The target is an NYN domain-containing protein from Mesorhizobium.

Target sequence: MSRIVMYDQIGARKPVQSFVLDWKDGVPCTLRQIITERVLLEHDRLHASRNDAAIETLLYAPNTGPLKKTNPDQAVAAAIEAFSRNAFMVVVGGKQMMALDDVAVISARTDVVFIKLLRLKGG

Starting nanobody, numbered sequentially along the chain: EVQLVESGGGLVQPGGSLRLSCAASGRTSDILAMGWFRQAPGQEREFVALIQLSSGKTDYSDSAKGRFTISRDNAKNTVYLQMNSLKPEDTGVYFCAALLRGYPPEYYWGQGTQVTVSS

The predicted pose of the binder on its target:
Amino acid sequence: MSRIVMYDQIGARKPVQSFVLDWKDGVPCTLRQIITERVLLEHDRLHASRNDAAIETLLYAPNTGPLKKTNPDQAVAAAIEAFSRNAFMVVVGGKQMMALDDVAVISARTDVVFIKLLRLKGG
Amino acid sequence: EVQLVESGGGLVQPGGSLRLSCAASGRTSDILAMGWFRQAPGQEREFVALIQLSSGKTDYSDSAKGRFTISRDNAKNTVYLQMNSLKPEDTGVYFCAALLRGYPPEYYWGQGTQVTVSS
């Protein structure tokens, strides 16, 4: 039994554990899949919450409408686009993943750090 | 669709060697990685080795490190698993696997080739 343990890092602050995702031993995945699964986990947590102000979303940040009304497919597409714009980085097992088609092999425990980059461009 | 055909399995004595081959055909341009998994009787299928086709990067299970080597030919449609210093514990059906681009990713499996390590 393998696990993906996800951490969130805002800028230079210390990473904070956010999610644990069960995984089949040795089954490889792509960065695209890791990002997608993360967004879906955020979507489910948000929709199970009774208090939106207490729930932080890292990647589930739609451009339009209230967070709970966002279609999960739209949220995944937005996160993929944000990665392509270097709005965040992903480190898997200590190695930065550079492309959506990069492959990682998931062992008994694989740590994934999502690093949100602030003010990358004039903004 | 991708079809995977394994070959090279057989019966070998402990300490022996075998070389498995996996030929991919069909829509192979979308393959990101190819590799080997094995399944012993009564056990779950377990990872053995993987090679990423664009970079050539390889990964191995702990049980395979130092004894097994995954490689590919220059045509990028065939991968090999060189298995040395075989042990009875290596006995099982070895499956070739291919991971294709996309989400959800598409995983294709061969039919398997039997490896038996016994005196």

None of these binders has been made or tested, so all structures and effects on binding are predictions.

We begin with three substitutions in the binder: L to Q at position 32, Y to L at 103 and P to R at 105. L32, in CDR1, touches target D101 and V103, while Y103 and P105, in CDR3, meet target T36 and Q33. The variant is expected to be a far weaker binder. No reliable binding mode emerges, and we cannot single out a cause.

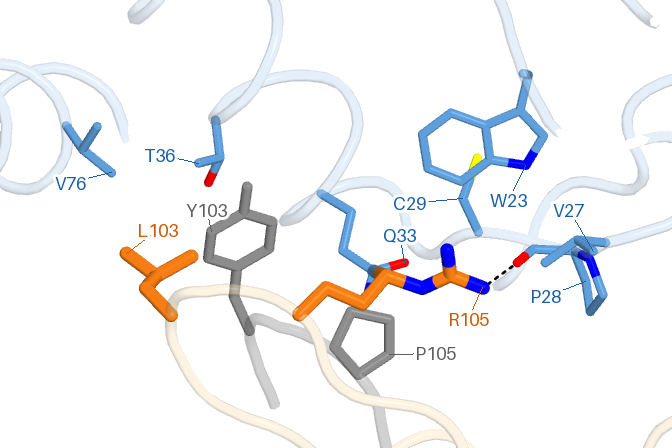
P to R at position 105 and Y to L at 103 near target P28, Q33 and T36, with old side chains gray, new ones orange and the target blue. Each close-up shows one of several predicted models, with close polar atoms joined by dashes; some don't hold up in repeat predictions, and the text doesn't count them.

Back on the starting sequence, take L to V at position 99, a CDR3 residue resting against target P28 and V103. The modelled interaction gets stronger. Valine keeps both partners while nearby contacts rearrange, so the shorter side chain may let the surfaces settle together more comfortably. This becomes the parent sequence.

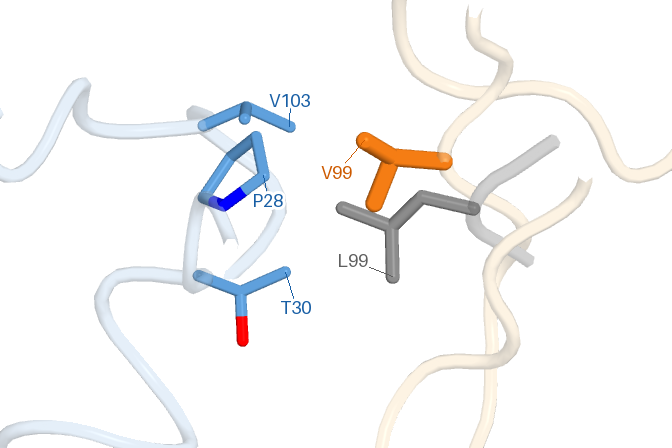
L to V at position 99, with target P28, T30 and V103.

Next come Q to N at position 52, D to Q at 59 and P to L at 105. In CDR2, Q52 hydrogen-bonds to the backbone of target V103, and D59 now forms a salt bridge with target K95. Binder P105 touches target T30 and Q33.

The combination is computed to be favorable. N52 keeps the backbone bond and adds contact with target D102, Q59 lies against target V105 and hydrogen-bonds to its backbone, and L105 meets target C29 and T30. Binder S55 also gains a hydrogen bond to target D102. These polar contacts may help, though this variant cannot apportion credit. All three substitutions carry forward.

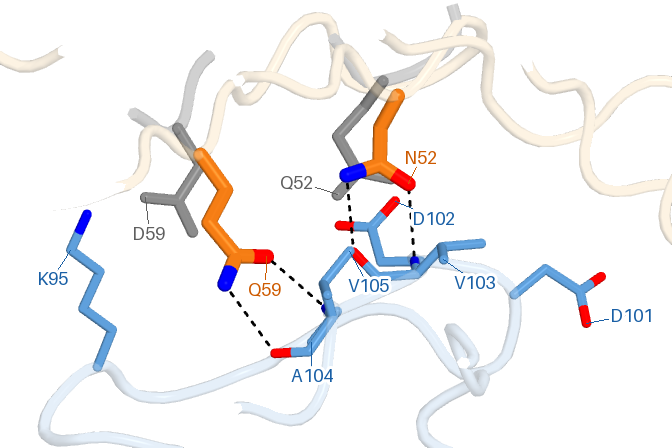
Q to N at position 52 and D to Q at 59, with target K95, D102, V103 and V105.

Now consider Q to T at position 59, Y to E at 103 and L to Q at 105. Q59 holds the backbone of target V105, Y103 has no steady partner, and L105 touches target C29 and T30. The modelled interface deteriorates sharply, leaving no trustworthy placement. Threonine may be too short for the backbone bond, but the other substitutions could matter as much.

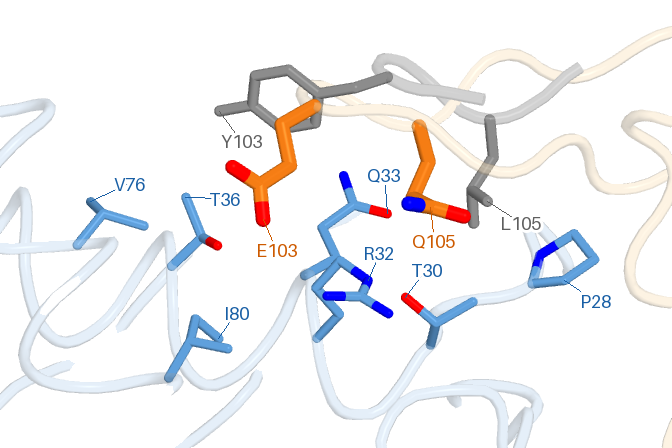
L to Q at position 105 and Y to E at 103, with target P28, T30, Q33 and T36.

Another variant combines A to Y at position 33, S to T at 55 and Y to R at 107. Binder A33 sits against target V103, and S55 bonds to target D102. Y107 covers target V27 and P28 and hydrogen-bonds to the P28 backbone. This is computed to be highly unfavorable, and the binder's position becomes uncertain. Crowding at 33 and loss of the ring at 107 are both plausible reasons.

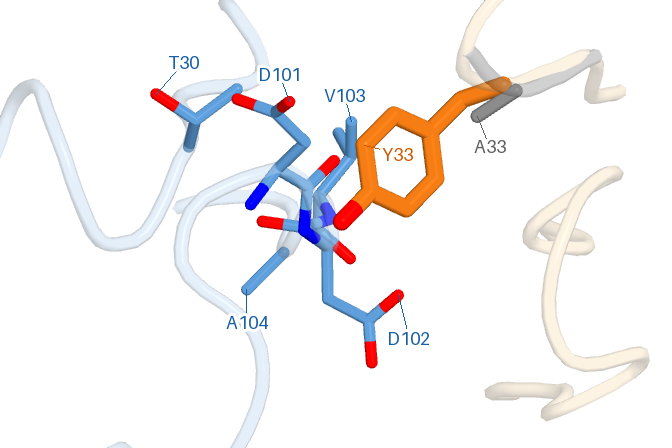
A to Y at position 33, laid onto the parent's pose, with target D101, D102 and V103.

What about L to R at position 50, S to I at 55 and L to I at 105? L50 grazes target V103 and V105, S55 bonds to target D102, and L105 meets target C29 and T30. We expect a much weaker binder, with no dependable docking. Arginine would put charge beside nonpolar valines, and isoleucine lacks serine's hydroxyl, so either might contribute.

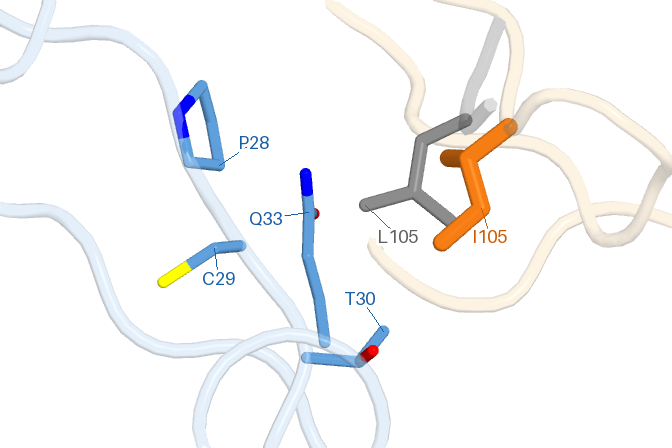
L to I at position 105, laid onto the parent's pose, with target P28, C29 and T30.

Here is Q to D at position 59 alone, restoring the original residue where glutamine bonds to the backbone of target V105. The modelled interaction gets weaker. Aspartate regains its salt bridge with target K95 but gives up V105. Apparently the backbone bond and close packing are worth more than a charge pair, which must compete with water. The parent sequence keeps Q59.

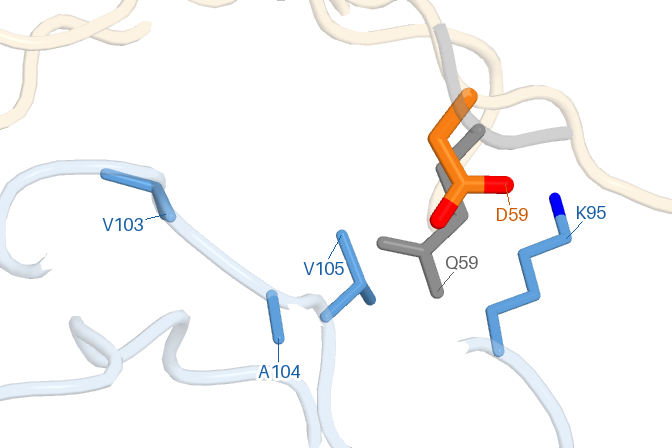
Q to D at position 59, with target K95, A104 and V105.

We turn to V to R at position 99, where valine nestles against target P28 and V103. The substitution is computed to be strongly unfavorable. No convincing complex forms, probably because a long, charged side chain fits poorly into a small nonpolar space.

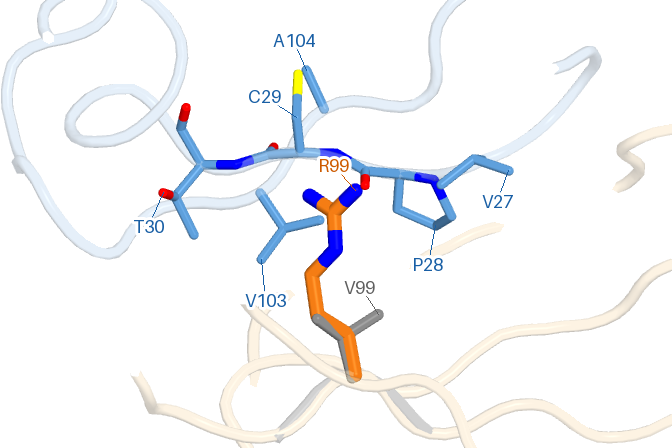
V to R at position 99, laid onto the parent's pose, with target P28, C29 and V103.

Now take L to I at position 50, T to S at 58 and Y to R at 107. L50 lightly contacts target V103 and V105, T58 brushes target K95, and Y107 lies over target V27 and P28. The modelled interface deteriorates badly, and the binding mode is unresolved. The first two substitutions are chemically mild, which casts suspicion on arginine, although it is never tried alone at 107.

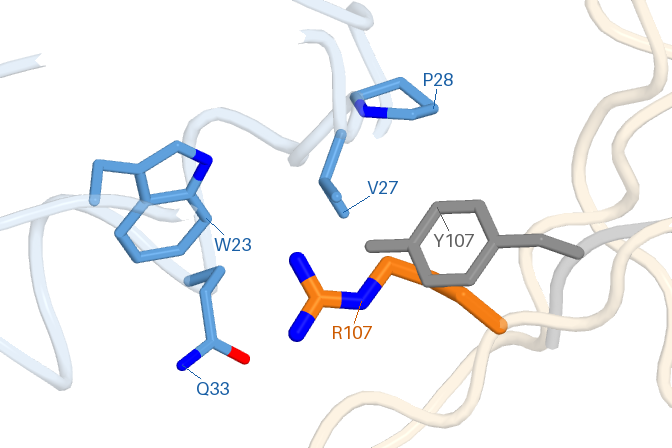
Y to R at position 107, with target W23, V27, P28 and Q33.

Consider K to S at position 57, where the CDR2 lysine only skims target Q96, M98 and D102. This variant is expected to be a stronger binder. S57 hydrogen-bonds to target D102, neighboring T58 gains hydrogen bonds to target K95, and L50 closes onto target V105, although a few contacts loosen elsewhere. A short polar side chain seems to let CDR2 sit closer. S57 joins the parent sequence.

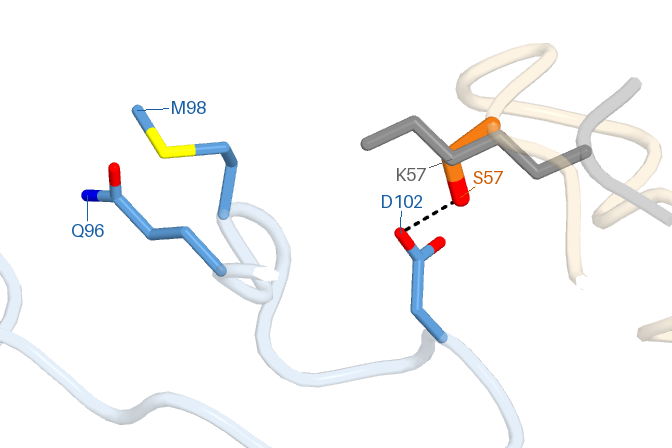
K to S at position 57, with target Q96, M98 and D102.

From there we make Q to E at position 59, R to K at 101 and Y to F at 107. Q59 bonds to target V105, binder R101 forms a salt bridge with target D101, and Y107 now touches target G26 and P28. The modelled interaction weakens. E59 only grazes target K95, K101 has no steady partner, and F107 retains just P28. Hydrogen bonds from binder S57 and T58 also disappear. Similar side chains evidently need not preserve the same contacts.

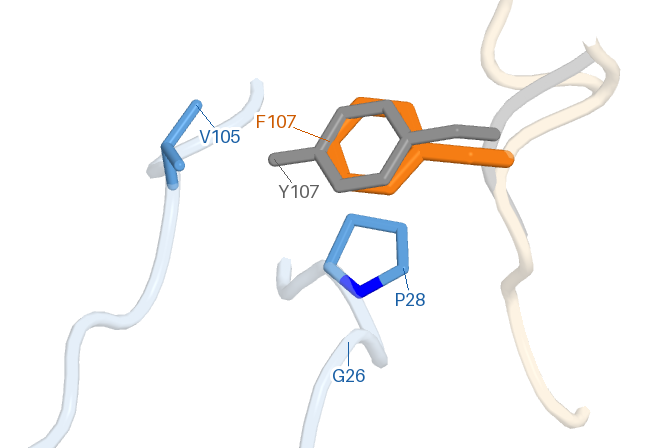
Y to F at position 107, with target G26, P28 and V105.

Next are L to W at position 53, Q to D at 59 and L to P at 105. L53 has no consistent contact, Q59 holds target V105, and L105 now lies against target P28 and C29. Together they are computed to be unfavorable. W53 finds no steady partner, D59 pairs with target K95, and P105 shifts to target T30 and Q33. Binder N52 and S55 lose target D102. Since D59 is unfavorable alone, it may explain part of the decline.

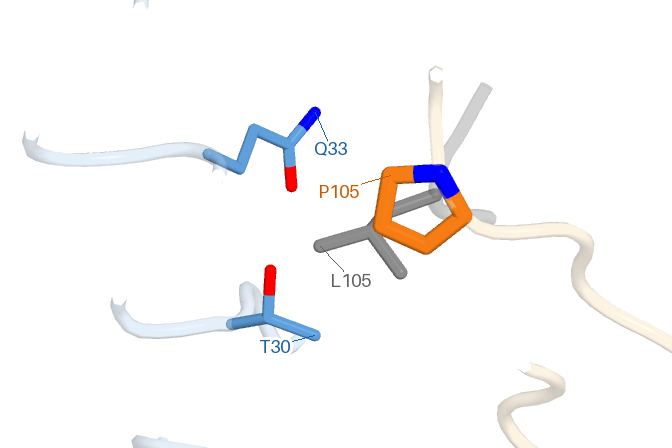
L to P at position 105, with the parent binder laid onto the new pose, beside target T30 and Q33.

Now we try V to L at position 99, returning leucine to the spot against target P28 and V103. The modelled interface deteriorates greatly. Leucine keeps P28 but loses V103, while binder L50 leaves target V105 and T58 loses a hydrogen bond to target K95. The extra bulk probably nudges the binder out of register, consistent with the earlier preference for valine.

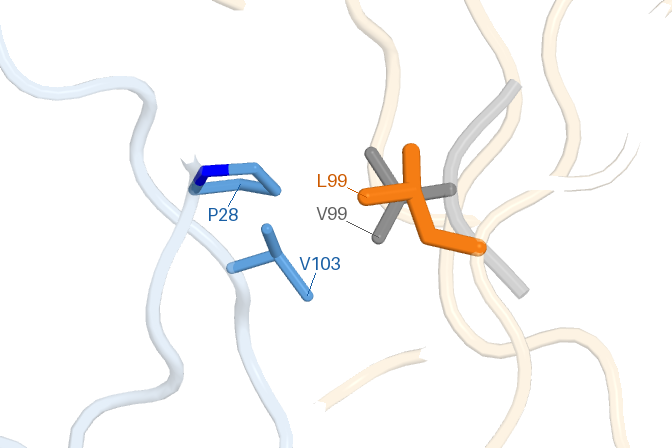
V to L at position 99, with target P28 and V103.

Then come Q to F at position 59, R to H at 101 and Y to P at 107, replacing the binder's contacts with target V105, D101, and G26 and P28, respectively. A far weaker binder is expected. F59 leans on target K95 and A104 without the backbone bond, H101 scarcely reaches target D101, and P107 keeps only P28. Losing these polar anchors together is a likely reason.

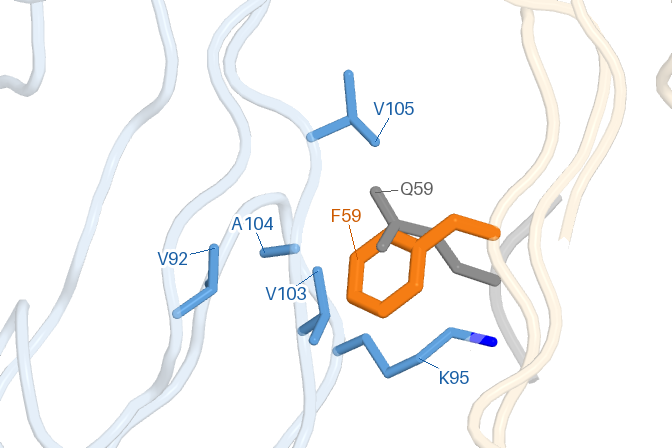
Q to F at position 59, with target K95, A104 and V105.

Take L to W at position 32, S to Y at 57 and L to W at 105. L32 touches target V103, S57 bonds to target D102, and L105 meets target P28 and C29. The modelled interaction gets much weaker, with no credible arrangement of the pair. Large rings may overfill these sites, though we cannot say which matters most.

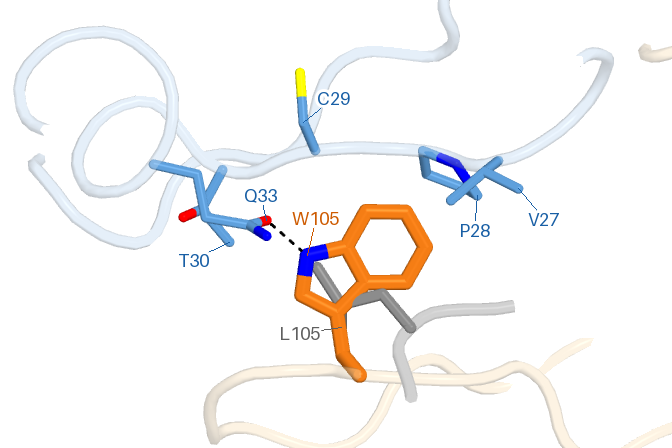
L to W at position 105, with target P28, C29, T30 and Q33.

We also have L to E at position 32, N to S at 52 and L to I at 105. L32 rests on target V103, N52 bonds to that residue's backbone, and L105 contacts target P28 and C29. These are computed to be very unfavorable, and the placement is unreliable. Glutamate would bring negative charge near target D101, and serine may fall short of the backbone, but neither effect is isolated.

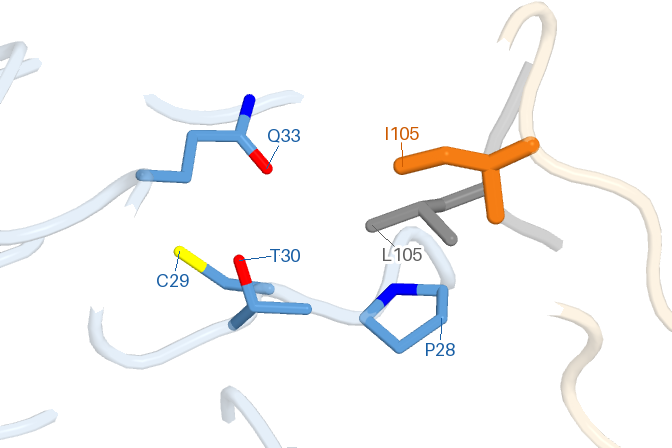
L to I at position 105, laid onto the parent's pose, with target P28, C29 and T30.

The best design overall is therefore the current parent sequence, carrying Q to N at position 52, K to S at 57, D to Q at 59, L to V at 99 and P to L at 105. Its interface is confidently modelled, and it is expected to be a far stronger binder than the start.

Final sequence: EVQLVESGGGLVQPGGSLRLSCAASGRTSDILAMGWFRQAPGQEREFVALINLSSGSTQYSDSAKGRFTISRDNAKNTVYLQMNSLKPEDTGVYFCAAVLRGYPLEYYWGQGTQVTVSS

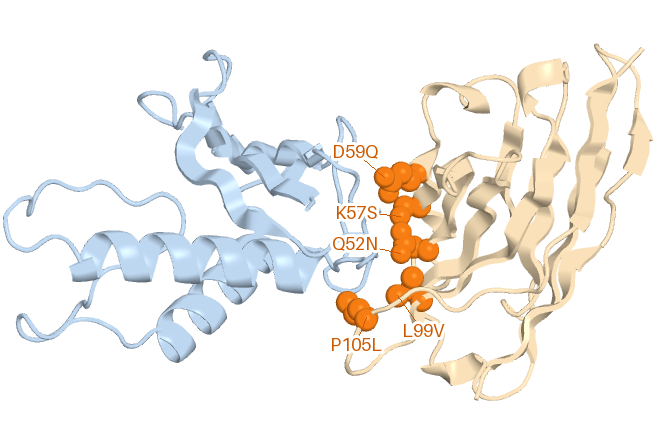
The final complex, with the target pale blue, the binder pale orange and side chains that differ from the start as orange spheres.

So what does this target want? The predictions favor nonpolar cover over target P28, V103 and V105, bordered by well-placed hydrogen bonds. The clearest preferences are for compact valine at binder position 99, glutamine at 59 to reach the backbone of target V105, and serine at 57 to bond to target D102.

With evidence only from combined substitutions, they also favor keeping binder L32, A33 and L50 against the target's valines, L105 and Y107 around target P28, N52 at the target V103 backbone, S55 and T58 bonded to target D102 and K95, and R101 paired with target D101. They argue against extra bulk or charge at binder position 99, and against trading the backbone bond at 59 for a salt bridge.